Our target today is an XRE family transcriptional regulator from Rhizobiaceae, and its sequence reads: MSMTTPILHEVTKVSATQDVDVYIVNVDLTDMNGERYVCDYCSRPDDSFGLNPIIRAWLTDNPDFPIDPYVPPAEPTAEELRAMMPPISPRQLRLALVRNGHSLASVDAAISALPDGQEKEESQIAWEYGTSFERLSPTLQAVAGALQMAPESVDVMWSQALAI
The binder is a minibinder of 66 residues, and it starts out as: SISEKELLKKFYLFFKKLSEEEQRFIIRAYKEYKPPLKSLKMIRNLFKLAMFSESKFEKFKELVNQ

The predicted pose of the binder on its target:
């Protein structure tokens, strides 16, 4: 992938943040990879990397551009927080299930009880041969559902598994 | 260098130590940018979109290098 000189084509909006001299800038830009897009860019005065120096120069050259008030981001949903959880190994998952009162036999039974079809077979393959388990994987969600584990209980178990 | 699995684990540990507001900015940036979080470069770009200072990214790099 070739590197190109970044280009700031337009600034359409500048918004304040909770930090002095830090702005969210809506920009139309060409990045160092040569890709052109519009995005919200967080510009800090102390960042010398990437596109920031170009954006800081623009801010200096345009001191009268209107600055919208700070609006904090929406509170993340539980699902969004779960998406940030790292994967665990088959050993971690099995140990965490057992330590939370779920025998391996009960897990095997839960998978066997899934409706026949491709989804069940993929869950069996993932359980038997998977090398990594994602917090939001279909297999994990199916097993947790069959074991009647609340999503919050799975969150606790996941945190315990990460420490193993 | 660090494996993807270990990098993701260290990123999550760092994320959990962030303030609630900092976590909100990370989640927003992740939704908009959707990086695969496979390298320090991708995480650095996420930090920039989340309004984090370069010194905050350097602290994350210190955690990675422990």
């Amino acid at each position: 992938m070739s590197m190109t000189t970044p280009i700031l084509h337009e600034v359409t909006k500048v918004s304040a943040t909770q930090d002095v001299d830090v702005y969210i800038v809506n920009v139309d830009l060409t990045d160092m990879n040569g890709e052109r897009y519009v995005c919200d860019y967080c510009s800090r005065p102390d960042d010398s990397f990437g596109l920031n120096p170009i954006i800081r120069a623009w801010l200096t050259d345009n001191p009268d551009f209107p600055i919208d008030p700070y609006v904090p981001p929406a509170e993340p949903t539980a699902e969004e927080l779960r998406a940030m959880m790292p994967p665990i190994s088959p050993r971690q998952l099995r140990l965490a299930l057992v330590r939370n009162g779920h025998s391996l036999a009960s897990v095997d039974a839960a998978i066997s009880a899934l409706p026949d079809g491709q989804e069940k077979e993929e869950s069996q393959i993932a359980w038997e041969y998977g090398t990594s388990f994602e917090r939001l994987s279909p297999t994990l969600q199916a097993v947790a559902g069959a074991l009647q584990m609340a999503p919050e209980s799975v969150d606790v178990m996941w945190s315990q598994a990460l420490a193993i | 260098s660090i494996s993807e699995k270990e990098l993701l684990k260290k990123f999550y540990l760092f994320f959990k130590k962030l303030s609630e507001e900092e976590q909100r900015f990370i989640i927003r940036a992740y939704k908009e940018y959707k990086p695969p979080l496979k390298s320090l470069k991708m995480i650095r770009n996420l930090f920039k979109l989340a309004m984090f200072s370069e010194s905050k990214f350097e602290k994350f790099k210190e955690l990675v290098n422990q």
Everything I say about structure and binding here is computed, an inference from models rather than something observed at the bench.

The first mutant carries one swap in helix 1 of the binder, Tyr12Trp, and computed binding goes down. In the starting design, Tyr12 lies against a greasy patch of the target made of Met84, Met85, Pro86 and Leu162. With Trp, the model doesn't settle on a placement it can trust, so we can't say which of those contacts survive. Trp is aromatic too, but bulkier, and my inference is that the extra size is hard to fit here. The starting design remains the best design so far.

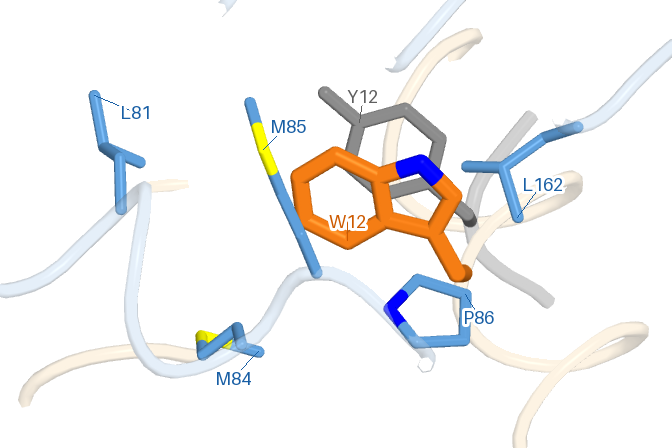
Close-up of Tyr12Trp, with the old side chain in gray, the new one in orange and the target's Leu81, Met84, Met85, Pro86 and Leu162 in blue. Each close-up shows one of several predicted models, with close polar atoms joined by dashes; the discussion ignores those that don't recur across predictions.

Next we move to helix 2 of the binder, with Glu21Lys. Computed binding goes down, and by a large margin. Glu21 makes a hydrogen bond to the target's Tyr70, and the Lys that replaces it has no reliably modelled position. The swap turns a negative side chain into a positive one, and that reversal of charge is a likely reason for the loss. Tyr12 and Glu21 both stay as they were.

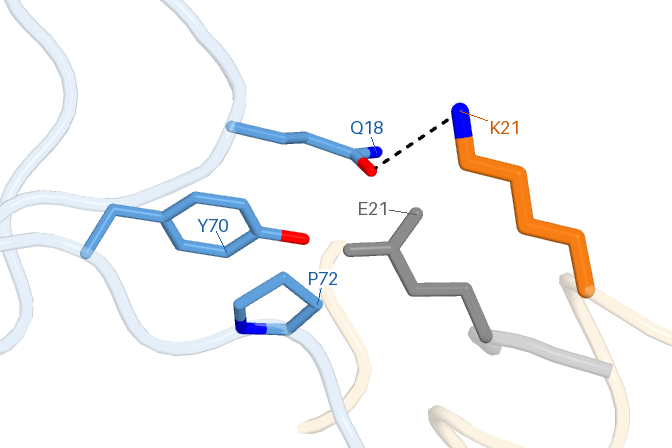
Close-up of Glu21Lys, with the target's Gln18, Tyr70 and Pro72 drawn.

The third mutant changes a loop residue near the end of helix 3, Phe52Ile, and computed binding goes up. What Phe52 offers the target at the start is a hydrogen bond from its backbone to the target's Arg44; its ring has no listed contact. Ile52 has no lasting contact with the target at all. So the contacts don't explain the gain, and the most we can say is that a smaller greasy side chain is accepted here. Ile52 is carried forward, and this mutant is now the best design so far.

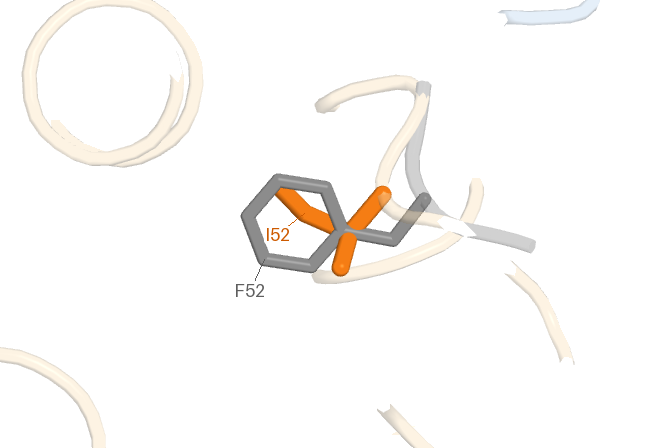
Close-up of Phe52Ile, the old binder laid onto the new pose, with no target residue close enough to be drawn.

Now two swaps together, Phe11Leu + Glu21Asp, in helices 1 and 2. Computed binding drops a long way. Before the change, Phe11 rests on the target's Met84 and Glu21 rests on Tyr70. Neither new side chain gets a placement we can rely on. Leu lacks the aromatic ring of Phe, and Asp keeps the charge of Glu on a shorter side chain, so either swap could cost something. With both made at once, we can't divide the blame. Neither is kept.

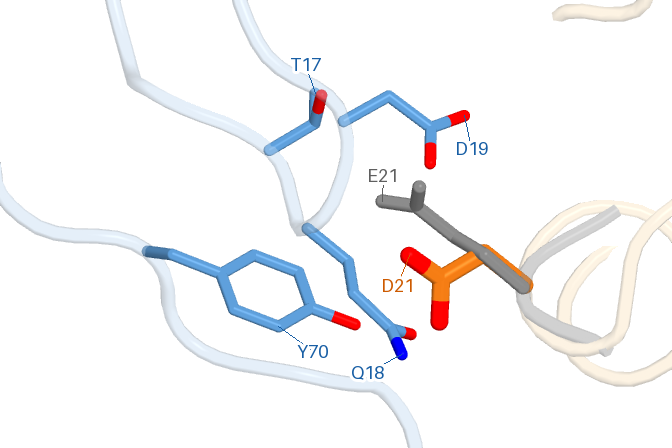
Close-up of Glu21Asp, the variant laid onto the earlier design's pose, with the target's Thr17, Gln18, Asp19 and Tyr70 drawn.

Another pair follows: Arg24His in helix 2 + Ser53Ile in the loop before helix 4. For this mutant, computed binding goes down sharply. Arg24 stretches along the target's Pro73, Glu75 and Pro76, while Ser53 only grazes Arg44. Both replacements end up in poses too uncertain to read. His is shorter than Arg and carries less positive charge, a plausible handicap next to Glu75, but the Ser53 swap is in the mix as well and may share the cost. Arg24 and Ser53 stay.

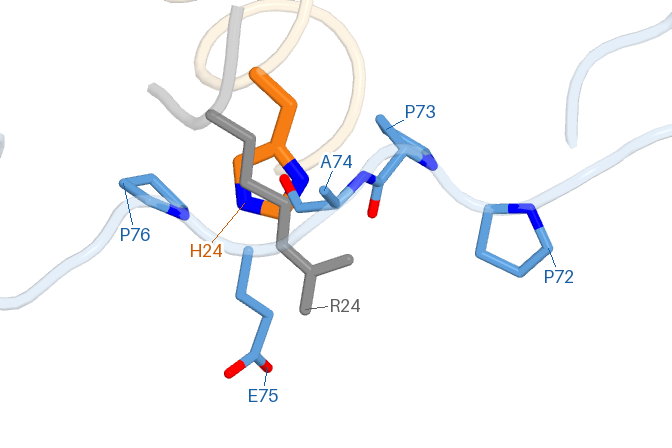
Close-up of Arg24His, with the target's Pro72, Pro73, Ala74, Glu75 and Pro76 drawn.

Back to helix 1 and a second swap at a position we know, Tyr12Met. Computed binding falls, and this time the fall is large. The Tyr is still lying against the target's Met84, Met85, Pro86 and Leu162, and the Met that takes its place can't be positioned with any certainty. Met is greasy but has no ring, so I infer that grease alone isn't enough at this spot. Taken with the Trp result, the models seem to prefer an aromatic side chain of about Tyr's size. Tyr12 remains.

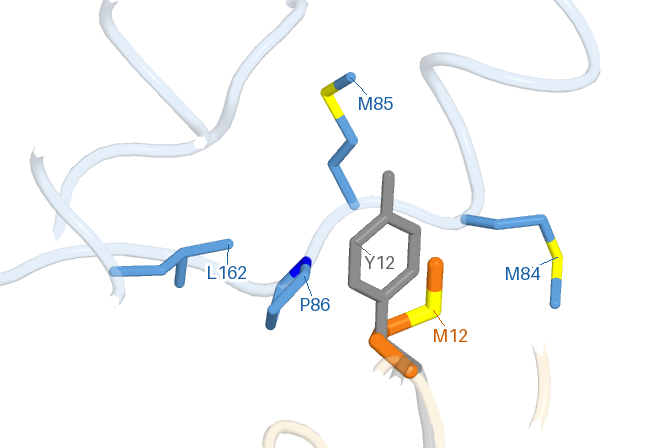
Close-up of Tyr12Met, the variant laid onto the earlier design's pose, with the target's Met84, Met85, Pro86 and Leu162 drawn.

The next mutant has a swap in helix 4, Glu54Thr, and computed binding goes down. At this stage Glu54 does little more than brush the target's Phe49, and the model can't say where Thr54 would sit. Thr is shorter and uncharged, so the loss may come from either difference. The best design so far keeps its Glu.

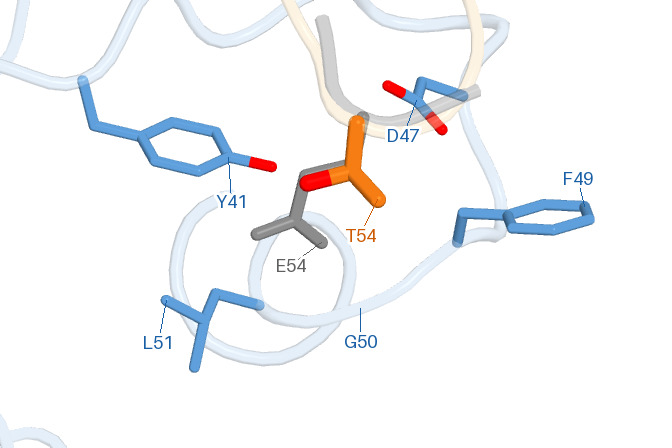
Close-up of Glu54Thr, the variant laid onto the earlier design's pose, with the target's Tyr41, Asp47, Phe49, Gly50 and Leu51 drawn.

The same position gets another swap, Glu54Gln. Once more, computed binding goes down. Here the new side chain is placed, and it even lies more firmly against the target, touching Phe49 and Gly50. More contact, then, doesn't bring better predicted binding. Gln is nearly the same size as Glu but has no charge, and so the negative charge looks like the feature that matters, an inference that fits the Thr result too. Glu54 stays.

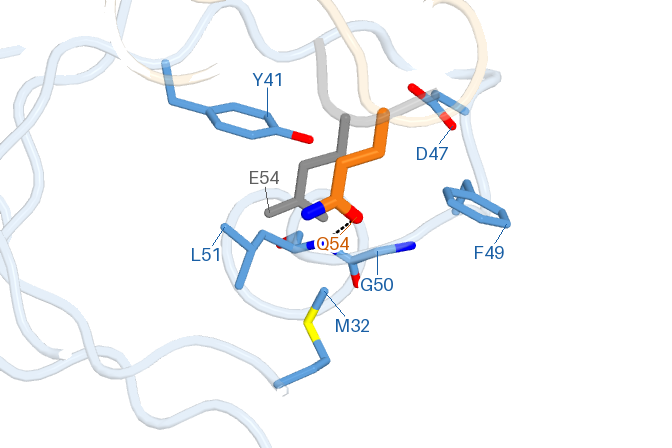
Close-up of Glu54Gln, with the target's Met32, Tyr41, Asp47, Phe49, Gly50 and Leu51 drawn.

In helix 2 we now look at Glu22His, and computed binding goes down by a lot. That is a surprise from the contacts alone, because Glu22 has no lasting contact with the target in this design, and His22 has no dependable pose. The contacts don't explain the result. We simply note it, and Glu22 is retained.

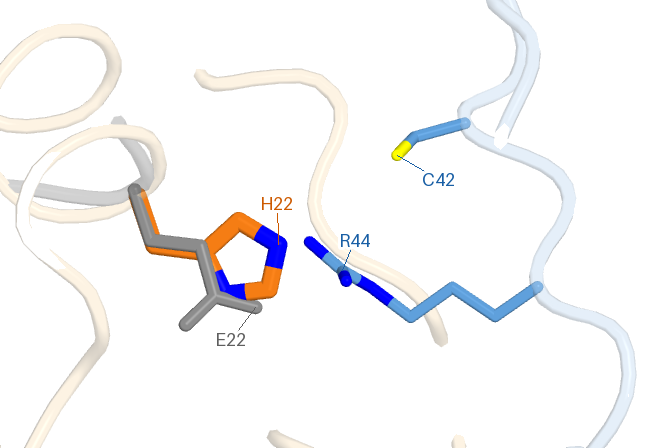
Close-up of Glu22His, the variant laid onto the earlier design's pose, with the target's Cys42 and Arg44 drawn.

Further along the same helix comes Lys31Leu, and computed binding falls steeply. Lys31 forms a salt bridge with the target's Glu80 and lies alongside it. Leu31 isn't confidently placed, but wherever it goes, it has no charge to offer Glu80. Losing that pairing of opposite charges is the likely reason. Lys31 stays in the design.

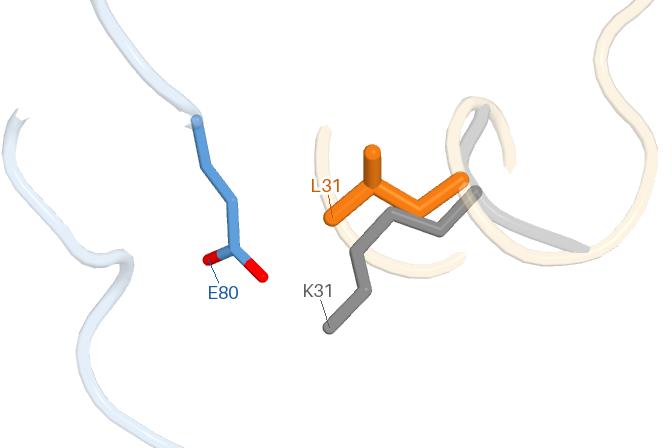
Close-up of Lys31Leu, the variant laid onto the earlier design's pose, with the target's Glu80 drawn.

Then the loop after helix 3, with Met51Pro. Computed binding goes up. Met51 sits against the target's Ile24 and Cys42; Pro51 keeps Ile24 and meets Asp40 instead of Cys42. Other binder residues shift as well: Lys48 now forms a salt bridge with the target's Glu35 and rests on Tyr37, and Glu54 makes a hydrogen bond to Tyr41. Proline is the more rigid residue, and it may hold the loop in a shape that helps these neighbours, though that is only an inference. Pro51 is carried forward in the new best design so far.

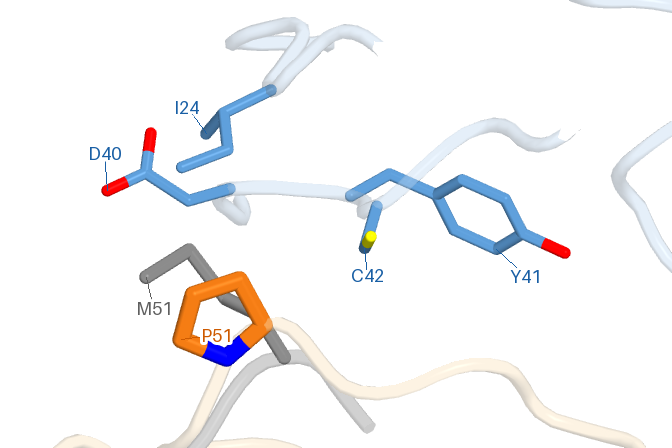
Close-up of Met51Pro, with the target's Ile24, Asp40, Tyr41 and Cys42 drawn.

Two swaps come next, Leu49Phe in helix 3 + Lys56Val in helix 4, and with them computed binding goes up. Neither original residue has a lasting contact with the target. Phe49 now reaches the target's Cys39, while Val56 still touches nothing there. Elsewhere in the binder, Ser53 comes to rest on Arg44 and Glu54 on Gly50. The larger, greasy Phe may help through its new contact, but the two swaps aren't separated, so the credit stays shared. Both go into the best design so far.

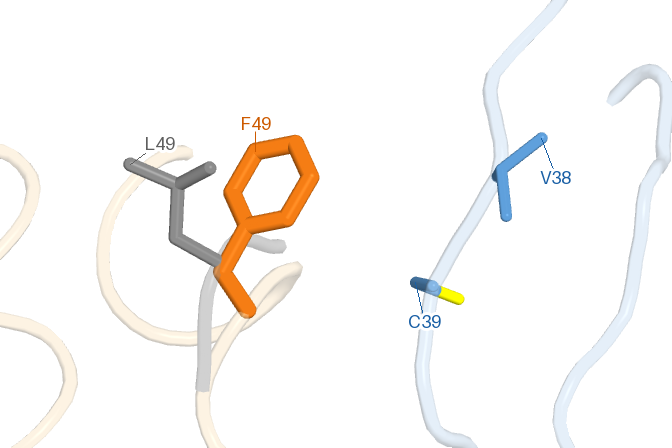
Close-up of Leu49Phe, with the target's Val38 and Cys39 drawn.

Now Arg24Leu in helix 2 + Glu54Tyr in helix 4. Computed binding goes down, and the drop is large. In the current best, Arg24 has a salt bridge with the target's Glu75 and lies along Pro73 and Pro76. Glu54 is busy too, with hydrogen bonds to Tyr41 and to the backbone of Leu51, and with Phe49 and Gly50 close against it. The new pair has no trustworthy pose. Both swaps remove a charge, which could well hurt, but this mutant can't tell us which one hurts more. Arg24 and Glu54 are kept.

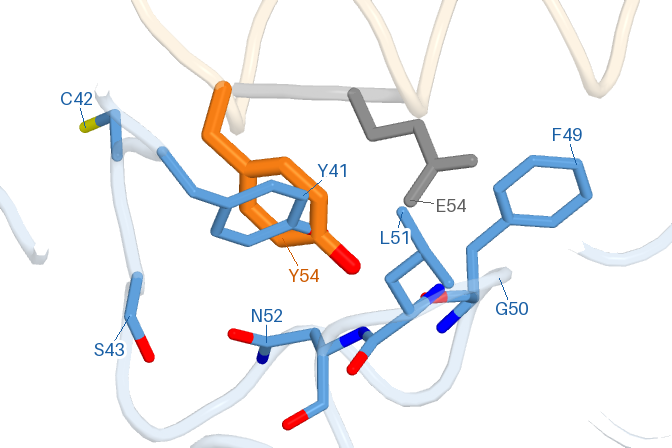
Close-up of Glu54Tyr, the variant laid onto the earlier design's pose, with the target's Tyr41, Cys42, Ser43, Phe49, Gly50, Leu51 and Asn52 drawn.

One swap in helix 2 follows, Tyr30Glu, and computed binding takes a heavy fall. Tyr30 rests on the target's Met84, and so does Glu30, so the contact itself survives. What changes is its character: a charged side chain now faces a greasy one, and that is my likely culprit. The model also loses Phe11's contact with Met84, Arg24's salt bridge with Glu75 and Glu54's hydrogen bond to Tyr41. Tyr30 stays.

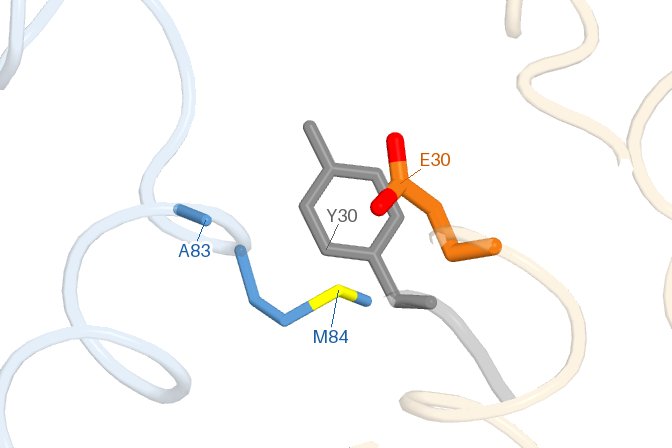
Close-up of Tyr30Glu, with the target's Ala83 and Met84 drawn.

The next mutant pairs Pro51Ile in the loop + Glu58Val in helix 4. Computed binding goes down by a wide margin. On paper Ile51 does more than Pro51, adding the target's Tyr41 and Cys42 to Ile24 and Asp40, and Val58 still lies against Phe49 as Glu58 did. The losses are elsewhere: Arg24's salt bridge with Glu75, Ser53's contact with Arg44, and Glu54's hydrogen bond to Tyr41. Giving up the stiffer Pro could loosen the loop, but the Glu58 swap may be just as responsible. Pro51 and Glu58 both remain.

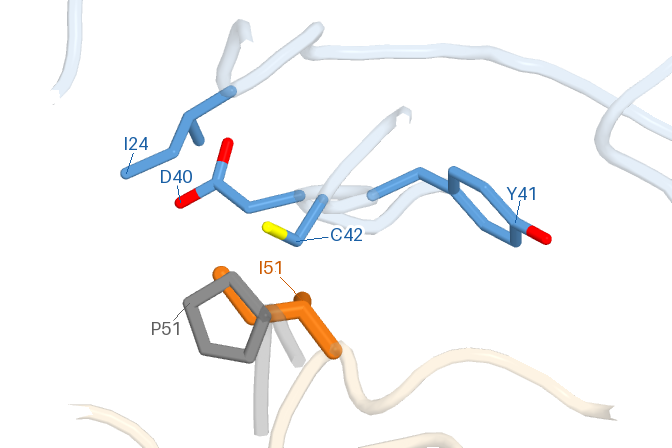
Close-up of Pro51Ile, with the target's Ile24, Asp40, Tyr41 and Cys42 drawn.

Here is another double mutant, Leu8Gln in helix 1 + Phe25Arg in helix 2, and computed binding goes up. Leu8 only skims the target's Pro86 and Pro87, whereas Gln8 settles against Pro87. Phe25 sits on Ile24 and Pro73; Arg25 keeps Ile24 alone. Nearby, Glu21 trades its hydrogen bond to Tyr70 for one to the backbone of Gln18, while resting on Tyr70 and Pro73. Phe15 gives up Leu81, and Glu20 is no longer crowded by the target's Glu75, which has the same charge. Long polar side chains can lie against greasy residues and still face water, which may suit both places, but the two swaps can't be told apart. Gln8 and Arg25 are carried forward in the new best design so far.

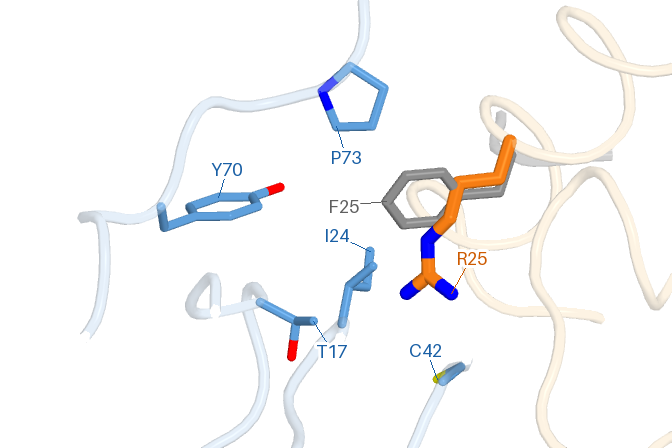
Close-up of Phe25Arg, with the target's Thr17, Ile24, Cys42, Tyr70 and Pro73 drawn.

Still in helix 2, we try Glu20Ser, and computed binding stays about level. Glu20 has no lasting contact with the target, and Ser20 just skims Glu75 and Pro76. Around it, contacts are exchanged: Arg24 moves its salt bridge to Glu80 and its hydrogen bond to the backbone of Ala74 rather than Pro73, Phe15 regains Leu81, and Ile27 loses it. With so little resting on this side chain, a flat result is reasonable. The best design so far keeps Glu20.

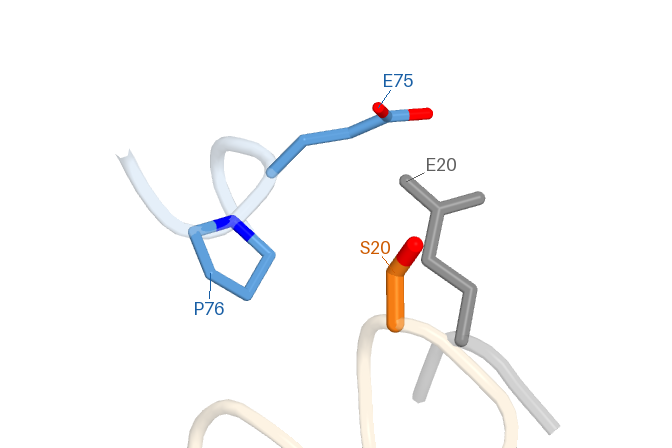
Close-up of Glu20Ser, with the target's Glu75 and Pro76 drawn.

Now Lys9Trp in helix 1 + Ser53Tyr in the loop, and computed binding goes down a great deal. Lys9 makes a hydrogen bond to the backbone of the target's Leu162; Trp9 merely leans on that residue. Ser53 has a hydrogen bond to Arg44, and Tyr53 loses it, though it touches Val22, Cys42 and Arg44. Also gone are Glu21's bond to the backbone of Gln18, Glu22's salt bridge with Arg44 and Pro51's contact with Ile24. Two large aromatic side chains replacing smaller or more polar ones may disturb the fit, but we can't say which does the damage. Lys9 and Ser53 stay.

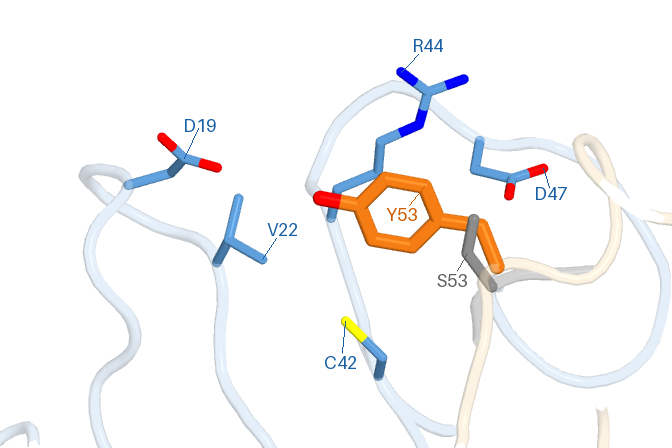
Close-up of Ser53Tyr, with the target's Asp19, Val22, Cys42, Arg44 and Asp47 drawn.

The last mutant returns to the loop with Ile52Ser, and computed binding goes down strongly. Ile52 just grazes the target's Cys42, and Ser52 grazes Asp40, Tyr41 and Cys42, so direct contact isn't the answer. Ser is smaller and polar, and losing a greasy side chain here is probably what costs. Phe11's contact with Met84 and Glu21's contacts with Gln18 and Tyr70 also disappear. Ile52 stays.

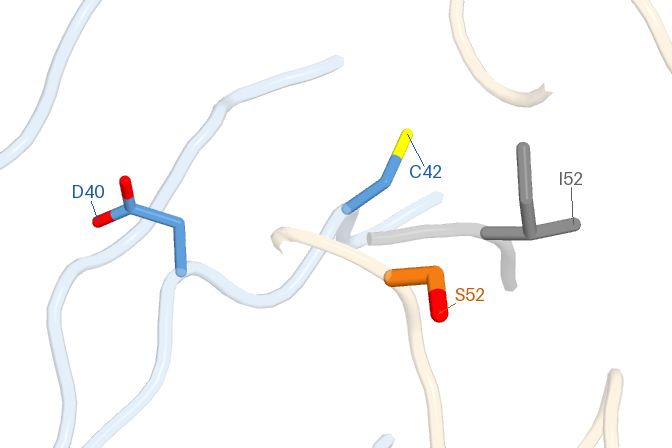
Close-up of Ile52Ser, with the target's Asp40 and Cys42 drawn.

So the best design overall is the one with Leu8Gln, Phe25Arg, Leu49Phe, Met51Pro, Phe52Ile and Lys56Val, and its computed binding is far above that of the starting design: SISEKELQKKFYLFFKKLSEEEQRRIIRAYKEYKPPLKSLKMIRNLFKFAPISESVFEKFKELVNQ

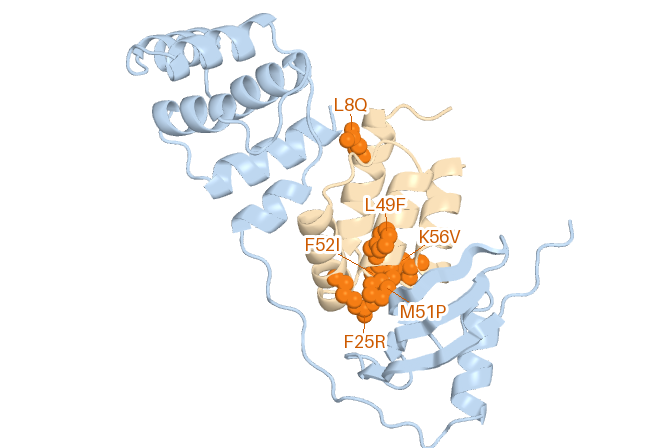
The whole final complex, with the target in pale blue, the binder in pale orange, and the side chains that differ from the start as orange spheres.

What does this target want from a binder, then, as far as the predictions go? They favor a greasy, aromatic face toward the target's Met84. Tyr12 is the clearest case, since both Trp and Met lower computed binding, and Tyr30 shouldn't become a charged Glu. Phe11 belongs to the same patch, but its only swap came with another.

Around that patch, the predictions favor charges matched to the target. Lys31 should stay positive opposite Glu80. Glu21 should stay negative near Gln18 and Tyr70; its shortening to Asp was tested only alongside another swap. Arg24, beside Pro73 to Pro76, is best left long and positive, though both of its swaps came in pairs. Glu22 is worth keeping: in the final model it forms a salt bridge with Arg44, which may be why His does badly.

At the other end, Glu54 should keep its charge near Tyr41 and Phe49, since both Thr and Gln lower computed binding. In the loop, Pro51 and a greasy Ile52 are favored, and a polar Ser52 is to be avoided. Ser53 looks best left small and polar beside Arg44, though its swaps were never tested alone. Gln8, Arg25 and Phe49 appear welcome, with the same caution, and position 20 seems free to vary.

The broader lesson is that touching more of the target isn't enough. Gln54 and Ile51 both gain contacts in mutants that are predicted to bind worse. For this target, the models favor the right character in each place: aromatic against Met84, charged opposite a partner, and a compact loop between helices 3 and 4.